Scientist: One residue stands out at this site, a strand isoleucine directly after a run of aspartates. The target is the DUF4397 domain-containing protein from Kordia sp. SMS9: MKHGMKNSYYLFLLFFCFSCSDDDTSNVLQIRVINASEFDYKNIVVNTSGGEQNYGDLDAGQTSVYKTFDFAYRFAYVELQIDDDIFIFQPIDYIEENLITSGNYSYEISANDSNDQFSRLNINLRND

The starting nanobody, numbered sequentially rather than by an antibody scheme, is: QVQLVESGGGLVQAGDSLRVSCAGSGFDFGGYVLGWFRQAPGKEREFVASISPAGITLYADSVRGRFTISRDNAESMMYLQMNSLKPEDTAVYYCAANDIFRNGRRRPDSYDYWGQGTQVTVSS

Modelled complex:
């Protein structure tokens, strides 16, 4: 008896209401970068474990556009260049960190002047 | 056992191109900053190029525009494409891996692991 095929067609058409997902519109996480240093950053890459975005170049004191991520934490993996050298911030882990899944945030990234010149980055998360 | 093994060195003429490779094993290759260094006879080992896990590159001024560093983390390979070679590029080329928690990406003493080197000779 093939009654399941006719019911399957109706269910299939109902499942093709593809533009009506509230989850897509309600869970937008946007993060921007703020250059909180006196140095120009080049080739900024941010990886939150919920995505990876390239923010490009960002002059001292400037703020980037927002980019989307699936999720993030108060820290992120960051790579950038200052004065033709590579700077990396690597979080140790995210154990017991709060998961962030929606809203507008900024990573304020500063660079410390050390004996190894710009060898250390610091990140502060800001709810916007 | 951590190993880095270079290959692809040889004798070429000035103006030629050559590609050297570095194969890594025994560690998480994708979690390291990788570098190429070179040492000519009677000279100290000098920085050539480095590449971060996310693909940010650095070059020594003497090779910028002629050399291209790249990596393939899935195959644990790093490459150095050397174009427009000059006699002054003659050296033993070493690959190296730098833990991302260390500073000094241009400094040899900041790199934890080293290959044995591959000779590149550029005749005039």
């Amino acid at each position: 008896m093939k009654h399941g095929m006719k019911n399957s067609y109706y269910l299939f058409l109902l499942f093709f209401c593809f533009s009506c997902s509230d989850d897509d519109t309600s869970n937008v996480l946007q993060i921007r970068v703020i250059n909180a240093s006196e140095f120009d950053y080049k080739n900024i890459v941010v990886n939150t474990s919920g995505g990876e975005q390239n923010y490009g170049d960002l002059d001292a004191g400037q703020t980037s556009v927002y980019k989307t991520f699936d999720f993030a934490y108060r820290f992120a993996y960051v790579e950038l260049q200052i004065d033709d050298d590579i700077f990396i911030f690597q979080p140790i882990d995210y154990i017991e960190e709060n998961l962030i899944t929606s809203g507008n945030y900024s990573y304020e990234i500063s660079a410390n002047d050390s004996n190894d010149q710009f060898s250390r980055l610091n990140i502060n998360l800001r709810n916007d | 056992q951590v190993q880095l093994v270079e290959s692809g060195g040889g004798l070429v003429q000035a103006g030629d191109s050559l590609r050297v490779s570095c194969a890594g094993s025994g560690f998480d290759f994708g979690g390291y900053v990788l570098g190429w260094f070179r040492q000519a006879p009677g000279k100290e080992r000098e920085f050539v190029a480095s590449i971060s896990p996310a693909g940010i590159t650095l070059y020594a001024d003497s090779v910028r525009g002629r050399f291209t560093i790249s990596r393939d983390n899935a195959e644990s390979m790093m490459y150095l494409q050397m174009n427009s070679l000059k006699p002054e590029d003659t050296a033993v080329y070493y690959c190296a891996a730098n833990d991302i928690f260390r500073n000094g990406r241009r400094r040899p003493d900041s790199y934890d692991y080293w290959g044995q080197g591959t000779q590149v000779t550029v005749s005039s």

Colleague: That is the target's I86, which the binder's CDR2 and CDR3 both touch. Every structure and binding verdict here comes from computation, with nothing measured. Each trial is compared with the parent sequence, the best design so far.

Scientist: What does R106D do in the binder's CDR3?

Colleague: Predicted binding is much weaker, with no reliable pose. R106 forms a salt bridge with the target's D84 and hydrogen bonds to its backbone. Aspartate probably brings repulsion instead.

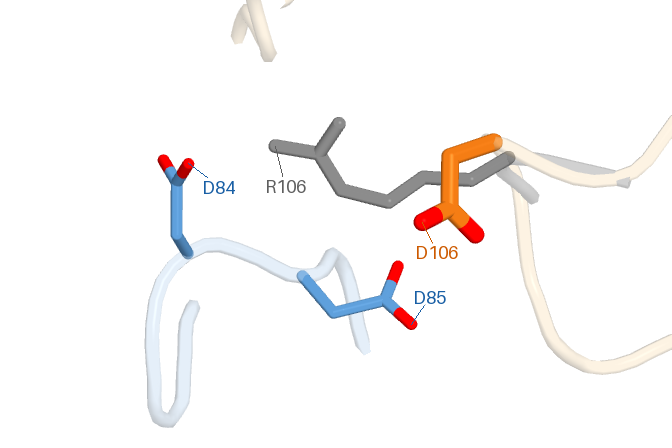
R106D laid onto the earlier pose, with the old side chain gray, the new one orange, and target residues D84 and D85 blue. Each close-up shows one of several predicted models, with close polar atoms joined by dashes; the text follows the consensus of the predictions, so the two can differ.

Scientist: And L58I, R105P, R106S and R107K together?

Colleague: Computed binding goes down sharply, and the pose is uncertain. Binder L58 normally rests against target D84, D85 and I86, and R105 against I86. Losing R106's charge may matter, but these substitutions can't be separated.

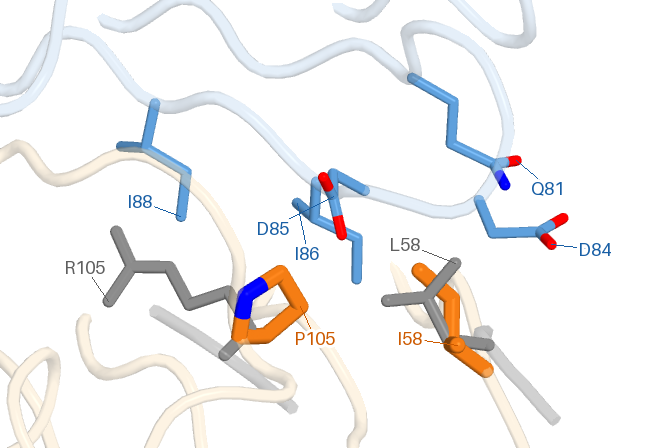
L58I and R105P near target D84, D85 and I86.

Scientist: What about F101I, N103I and R107T, all in CDR3?

Colleague: Predicted binding is improved, and this becomes the parent sequence. Binder position 101 moves from target Q90 to F118, a plausible hydrophobic partner. Position 103 trades a hydrogen bond with S119 for packing against N115 and Q117, while 107 loses a faint touch on D116. The credit is shared.

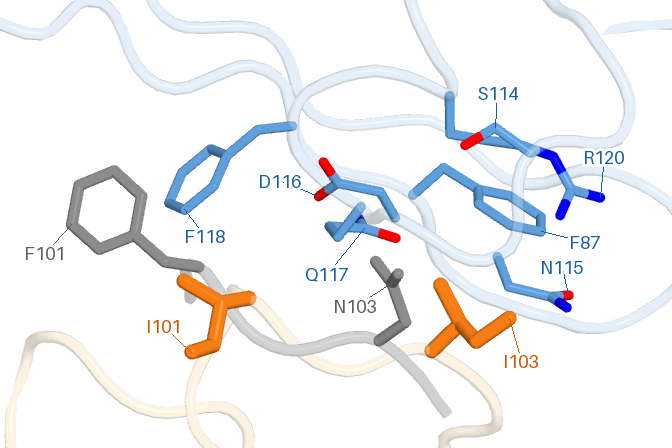
N103I and F101I near target N115, Q117 and F118.

Scientist: How does L58F fare in CDR2?

Colleague: It is a far poorer predicted binder. The leucine now sits against target Q81, D84, D85 and I86. A rigid ring may not fit there, though no dependable pose emerges to show it.

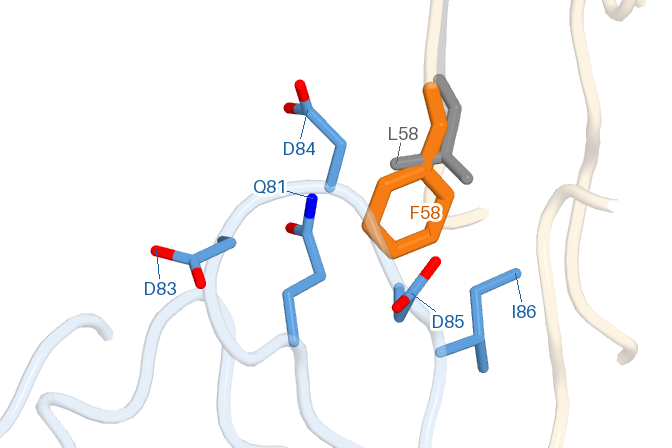
L58F near target Q81, D84, D85 and I86.

Scientist: Take L58D, I100L, I101F and I103G.

Colleague: Predicted binding is greatly reduced, with no trustworthy placement. Aspartate at 58 would face the target's own aspartates, and glycine removes the side chain meeting N115 and Q117. Either could contribute.

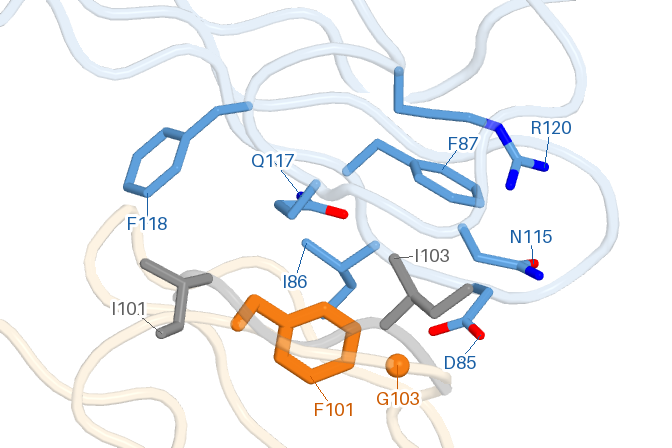
I103G and I101F laid onto the earlier pose near target N115, Q117 and F118.

Scientist: What happens with R106V?

Colleague: Computed binding drops steeply, and the pose is unresolved. Valine cannot replace arginine's hydrogen bond to the target's D84 backbone. It adds no negative charge, so losing arginine seems costly in itself.

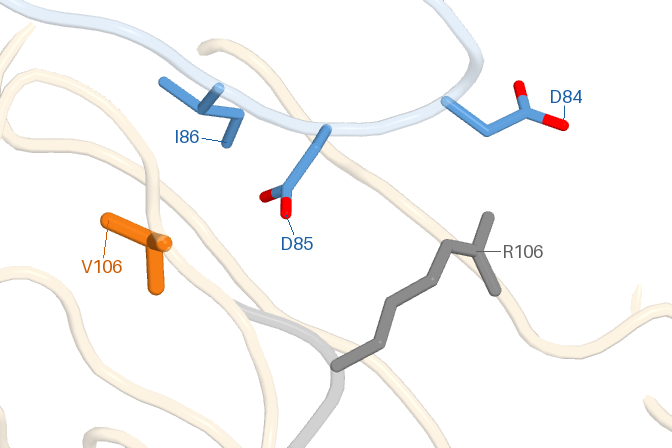
R106V laid onto the earlier pose near target D84, D85 and I86.

Scientist: And P53N, I56Y, G104D and R105I?

Colleague: Predicted binding is far weaker, without a credible pose. Binder I56 nestles among target N43, E79, L80, Q81 and I86, where tyrosine may be too large. R105's side-chain hydrogen bond to the I86 backbone is also impossible for isoleucine. No single cause is isolated.

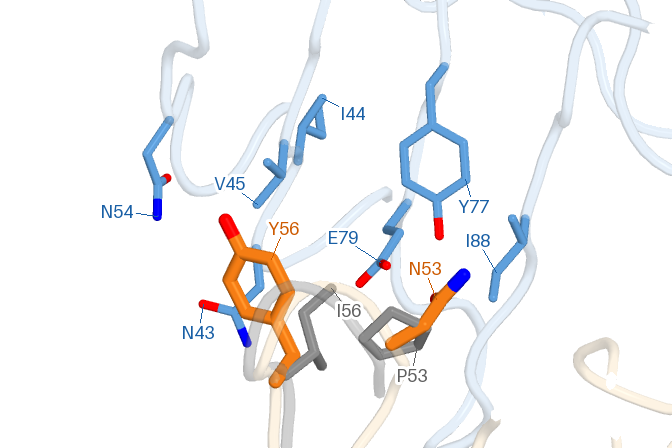
I56Y and P53N laid onto the earlier pose near target N43, Y77 and E79.

Scientist: How about V33W, G55K, I56L and I100Q?

Colleague: This is a much poorer predicted binder, and its placement is doubtful. Binder V33 and G55 only graze target I88 and E79, so big replacements might crowd them. The combination also alters I56's shape and puts a polar group where I100 meets I88 and Q90.

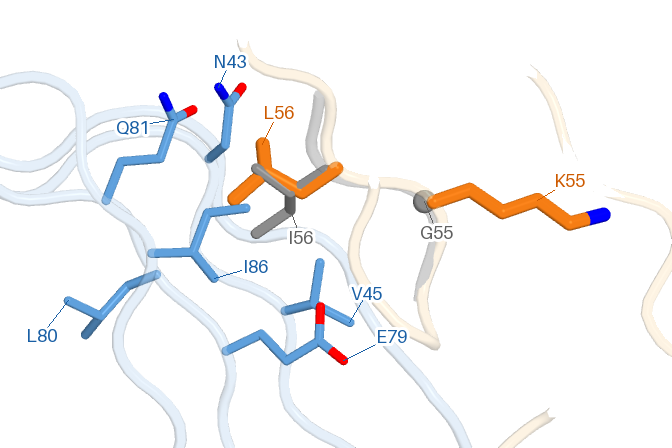
I56L and G55K laid onto the earlier pose near target E79, Q81 and I86.

Scientist: What does L58G do?

Colleague: Computed binding goes down a long way. Glycine merely brushes target Q81. Binder T57 gains a backbone hydrogen bond to Q81, but I56 loses I86, I101 loses F118 and I103 loses Q117. The leucine seems to steady both loops against the target.

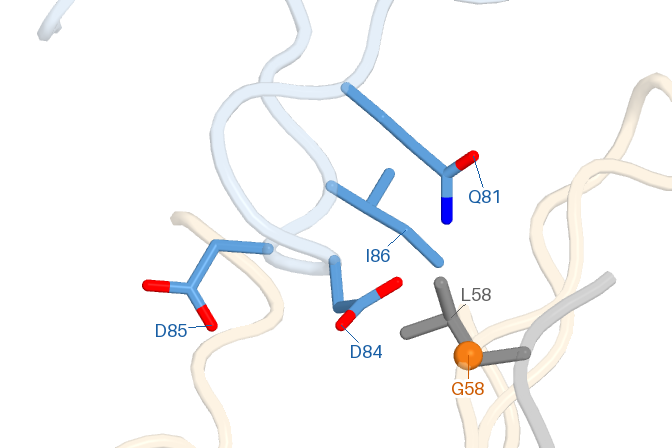
L58G near target Q81, D84, D85 and I86.

Scientist: Next are V33I, G55A, N98Q and P108A.

Colleague: Predicted binding is stronger, giving a new parent sequence. In CDR1, the larger I33 packs against target I86 and I88, while the other new residues make no lasting contact. Binder I101 gains a backbone hydrogen bond with S119, R102 reaches F118, and I103 reaches D85. Meanwhile L58 loses D85, and R105 loses hydrogen bonds to D85 and I86. Better hydrophobic filling is plausible, but V33I isn't tested alone.

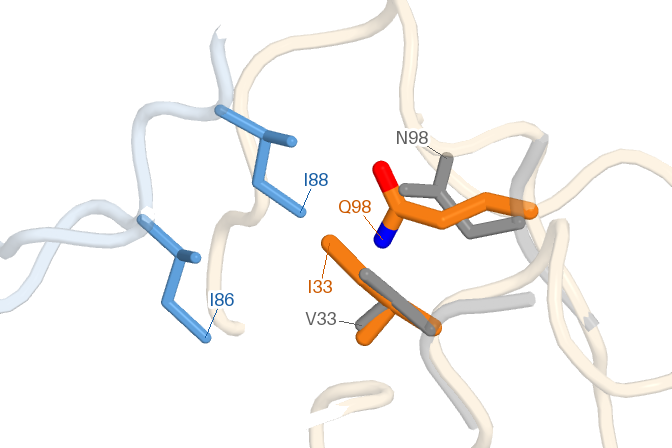
V33I and N98Q, with target I86 and I88.

Scientist: And I33V, P53L, I56N and G104P?

Colleague: Predicted binding is sharply reduced, leaving no convincing pose. Binder G104 makes a backbone hydrogen bond with target I86, and proline lacks the amide hydrogen such pairing may need. Asparagine could also spoil the packing at 56.

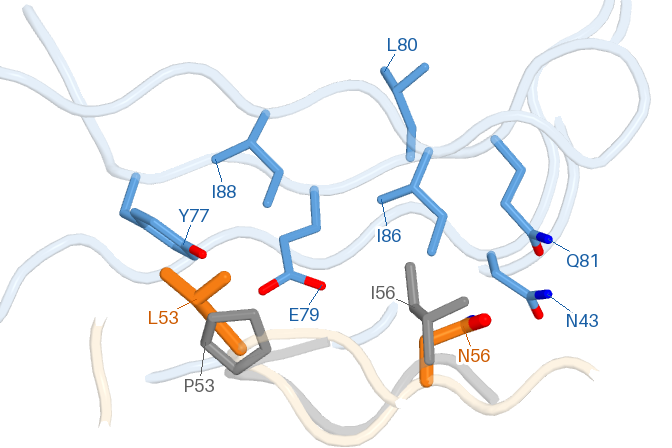
I56N and P53L laid onto the earlier pose near target E79, I86 and I88.

Scientist: What about G30S in CDR1?

Colleague: Predicted binding is essentially unchanged, and the parent sequence stays. Neither glycine nor serine keeps contact with the target.

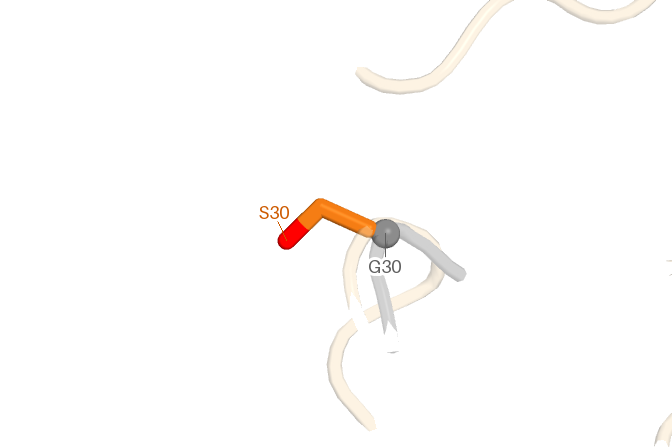
G30S, with no target residue close enough to draw.

Scientist: How does R106N compare?

Colleague: Computed binding goes down. The salt bridge to target D84 gives way to glancing contact with D84 and D85. A pose survives, but asparagine, like aspartate and valine, lacks the reach and positive charge that seem useful here.

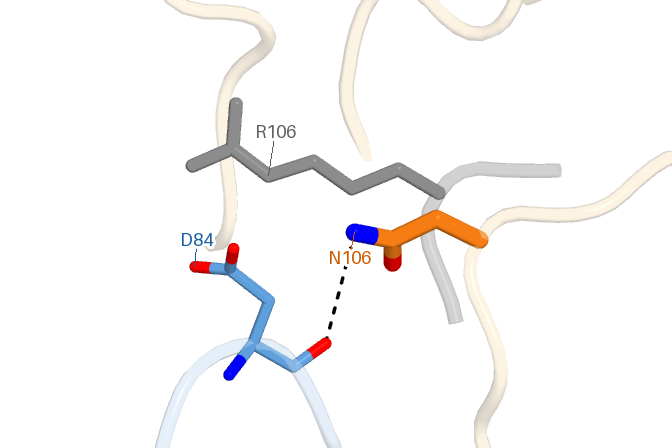
R106N beside target D84.

Scientist: Consider G30S, L58D, I100L and I103T.

Colleague: Predicted binding is much weaker, and the complex is uncertain. G30S alone is neutral, so suspicion falls on the others. Binder L58 covers target I86, and I103 now packs against D85, F87, D116, Q117 and F118. Polar replacements may suit neither spot.

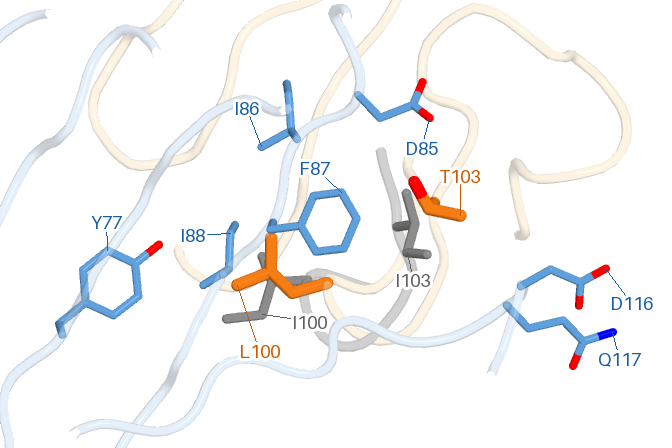
I103T and I100L laid onto the earlier pose near target F87, I88 and Q117.

Scientist: And I56S by itself?

Colleague: It is a far poorer predicted binder, with no settled pose. Serine probably cannot fill the space isoleucine occupies among target N43, E79, L80, Q81 and I86.

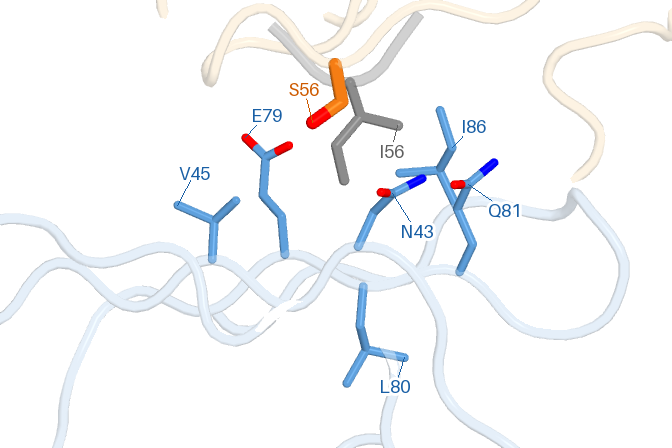
I56S laid onto the earlier pose near target E79, L80, Q81 and I86.

Scientist: What does S52T do in CDR2?

Colleague: Computed binding falls heavily. Binder S52 hydrogen bonds to target E79 and lies against I86. Threonine keeps the hydroxyl, so its extra methyl may crowd the spot, though there is no reliable pose to confirm that.

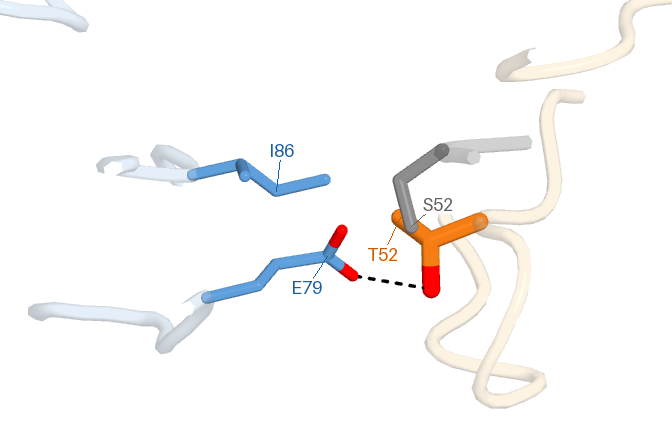
S52T beside target E79 and I86.

Scientist: How about P53V, I56S, I100A and I101P?

Colleague: Predicted binding is greatly reduced, and the pose is indeterminate. I56S alone is enough to do that. Trimming I100 against target I88 and Q90, or disturbing I101's backbone bond with S119, may add to it.

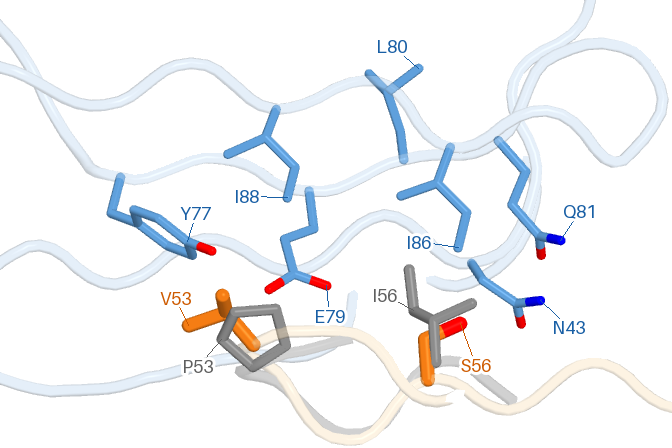
I56S and P53V laid onto the earlier pose near target E79, I86 and I88.

Scientist: And D109E in CDR3?

Colleague: Predicted binding is improved, so the substitution is kept. Neither residue holds any contact with the target, so the contacts don't explain the gain.

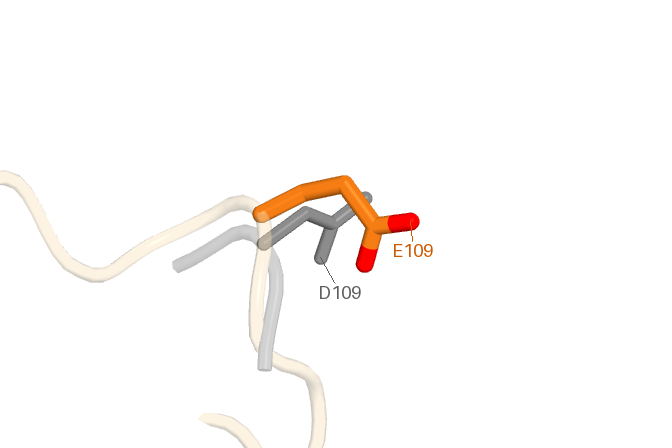
D109E, with no target residue near enough to draw.

Scientist: Which design comes out best?

Colleague: That one, carrying V33I, G55A, N98Q, F101I, N103I, R107T, P108A and D109E. Its predicted binding is much stronger than the start's, with a confidently modelled interface. Its sequence is: QVQLVESGGGLVQAGDSLRVSCAGSGFDFGGYILGWFRQAPGKEREFVASISPAAITLYADSVRGRFTISRDNAESMMYLQMNSLKPEDTAVYYCAAQDIIRIGRRTAESYDYWGQGTQVTVSS

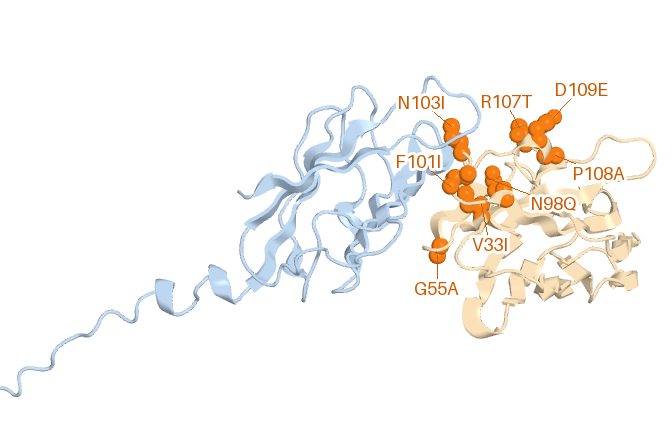
The final complex, target pale blue and binder pale orange, with side chains that differ from the start as orange spheres.

Scientist: So what does this target want from a binder?

Colleague: The predictions favor aliphatic packing around the target's I86, with polar partners for the acids nearby. Single substitutions give the clearest guidance: keep a small serine at binder position 52 for E79, isoleucine at 56, leucine at 58, and arginine at 106 for D84.

The modelled interface also favors isoleucines at 33 and 100 against I88, and at 101 and 103 against F118, with backbone hydrogen bonds from binder 101, 103 and 104 to target S119, Q117 and I86. Binder A54 meets V45 and E79, and R105 forms a salt bridge with D85. These preferences are less certain, since none is tested alone.

Avoid enlarging 52, shrinking 56, putting a ring or glycine at 58, or removing the positive charge at 106. Acids facing the target's aspartates and prolines in the hydrogen-bonded stretch of CDR3 also look unfavorable.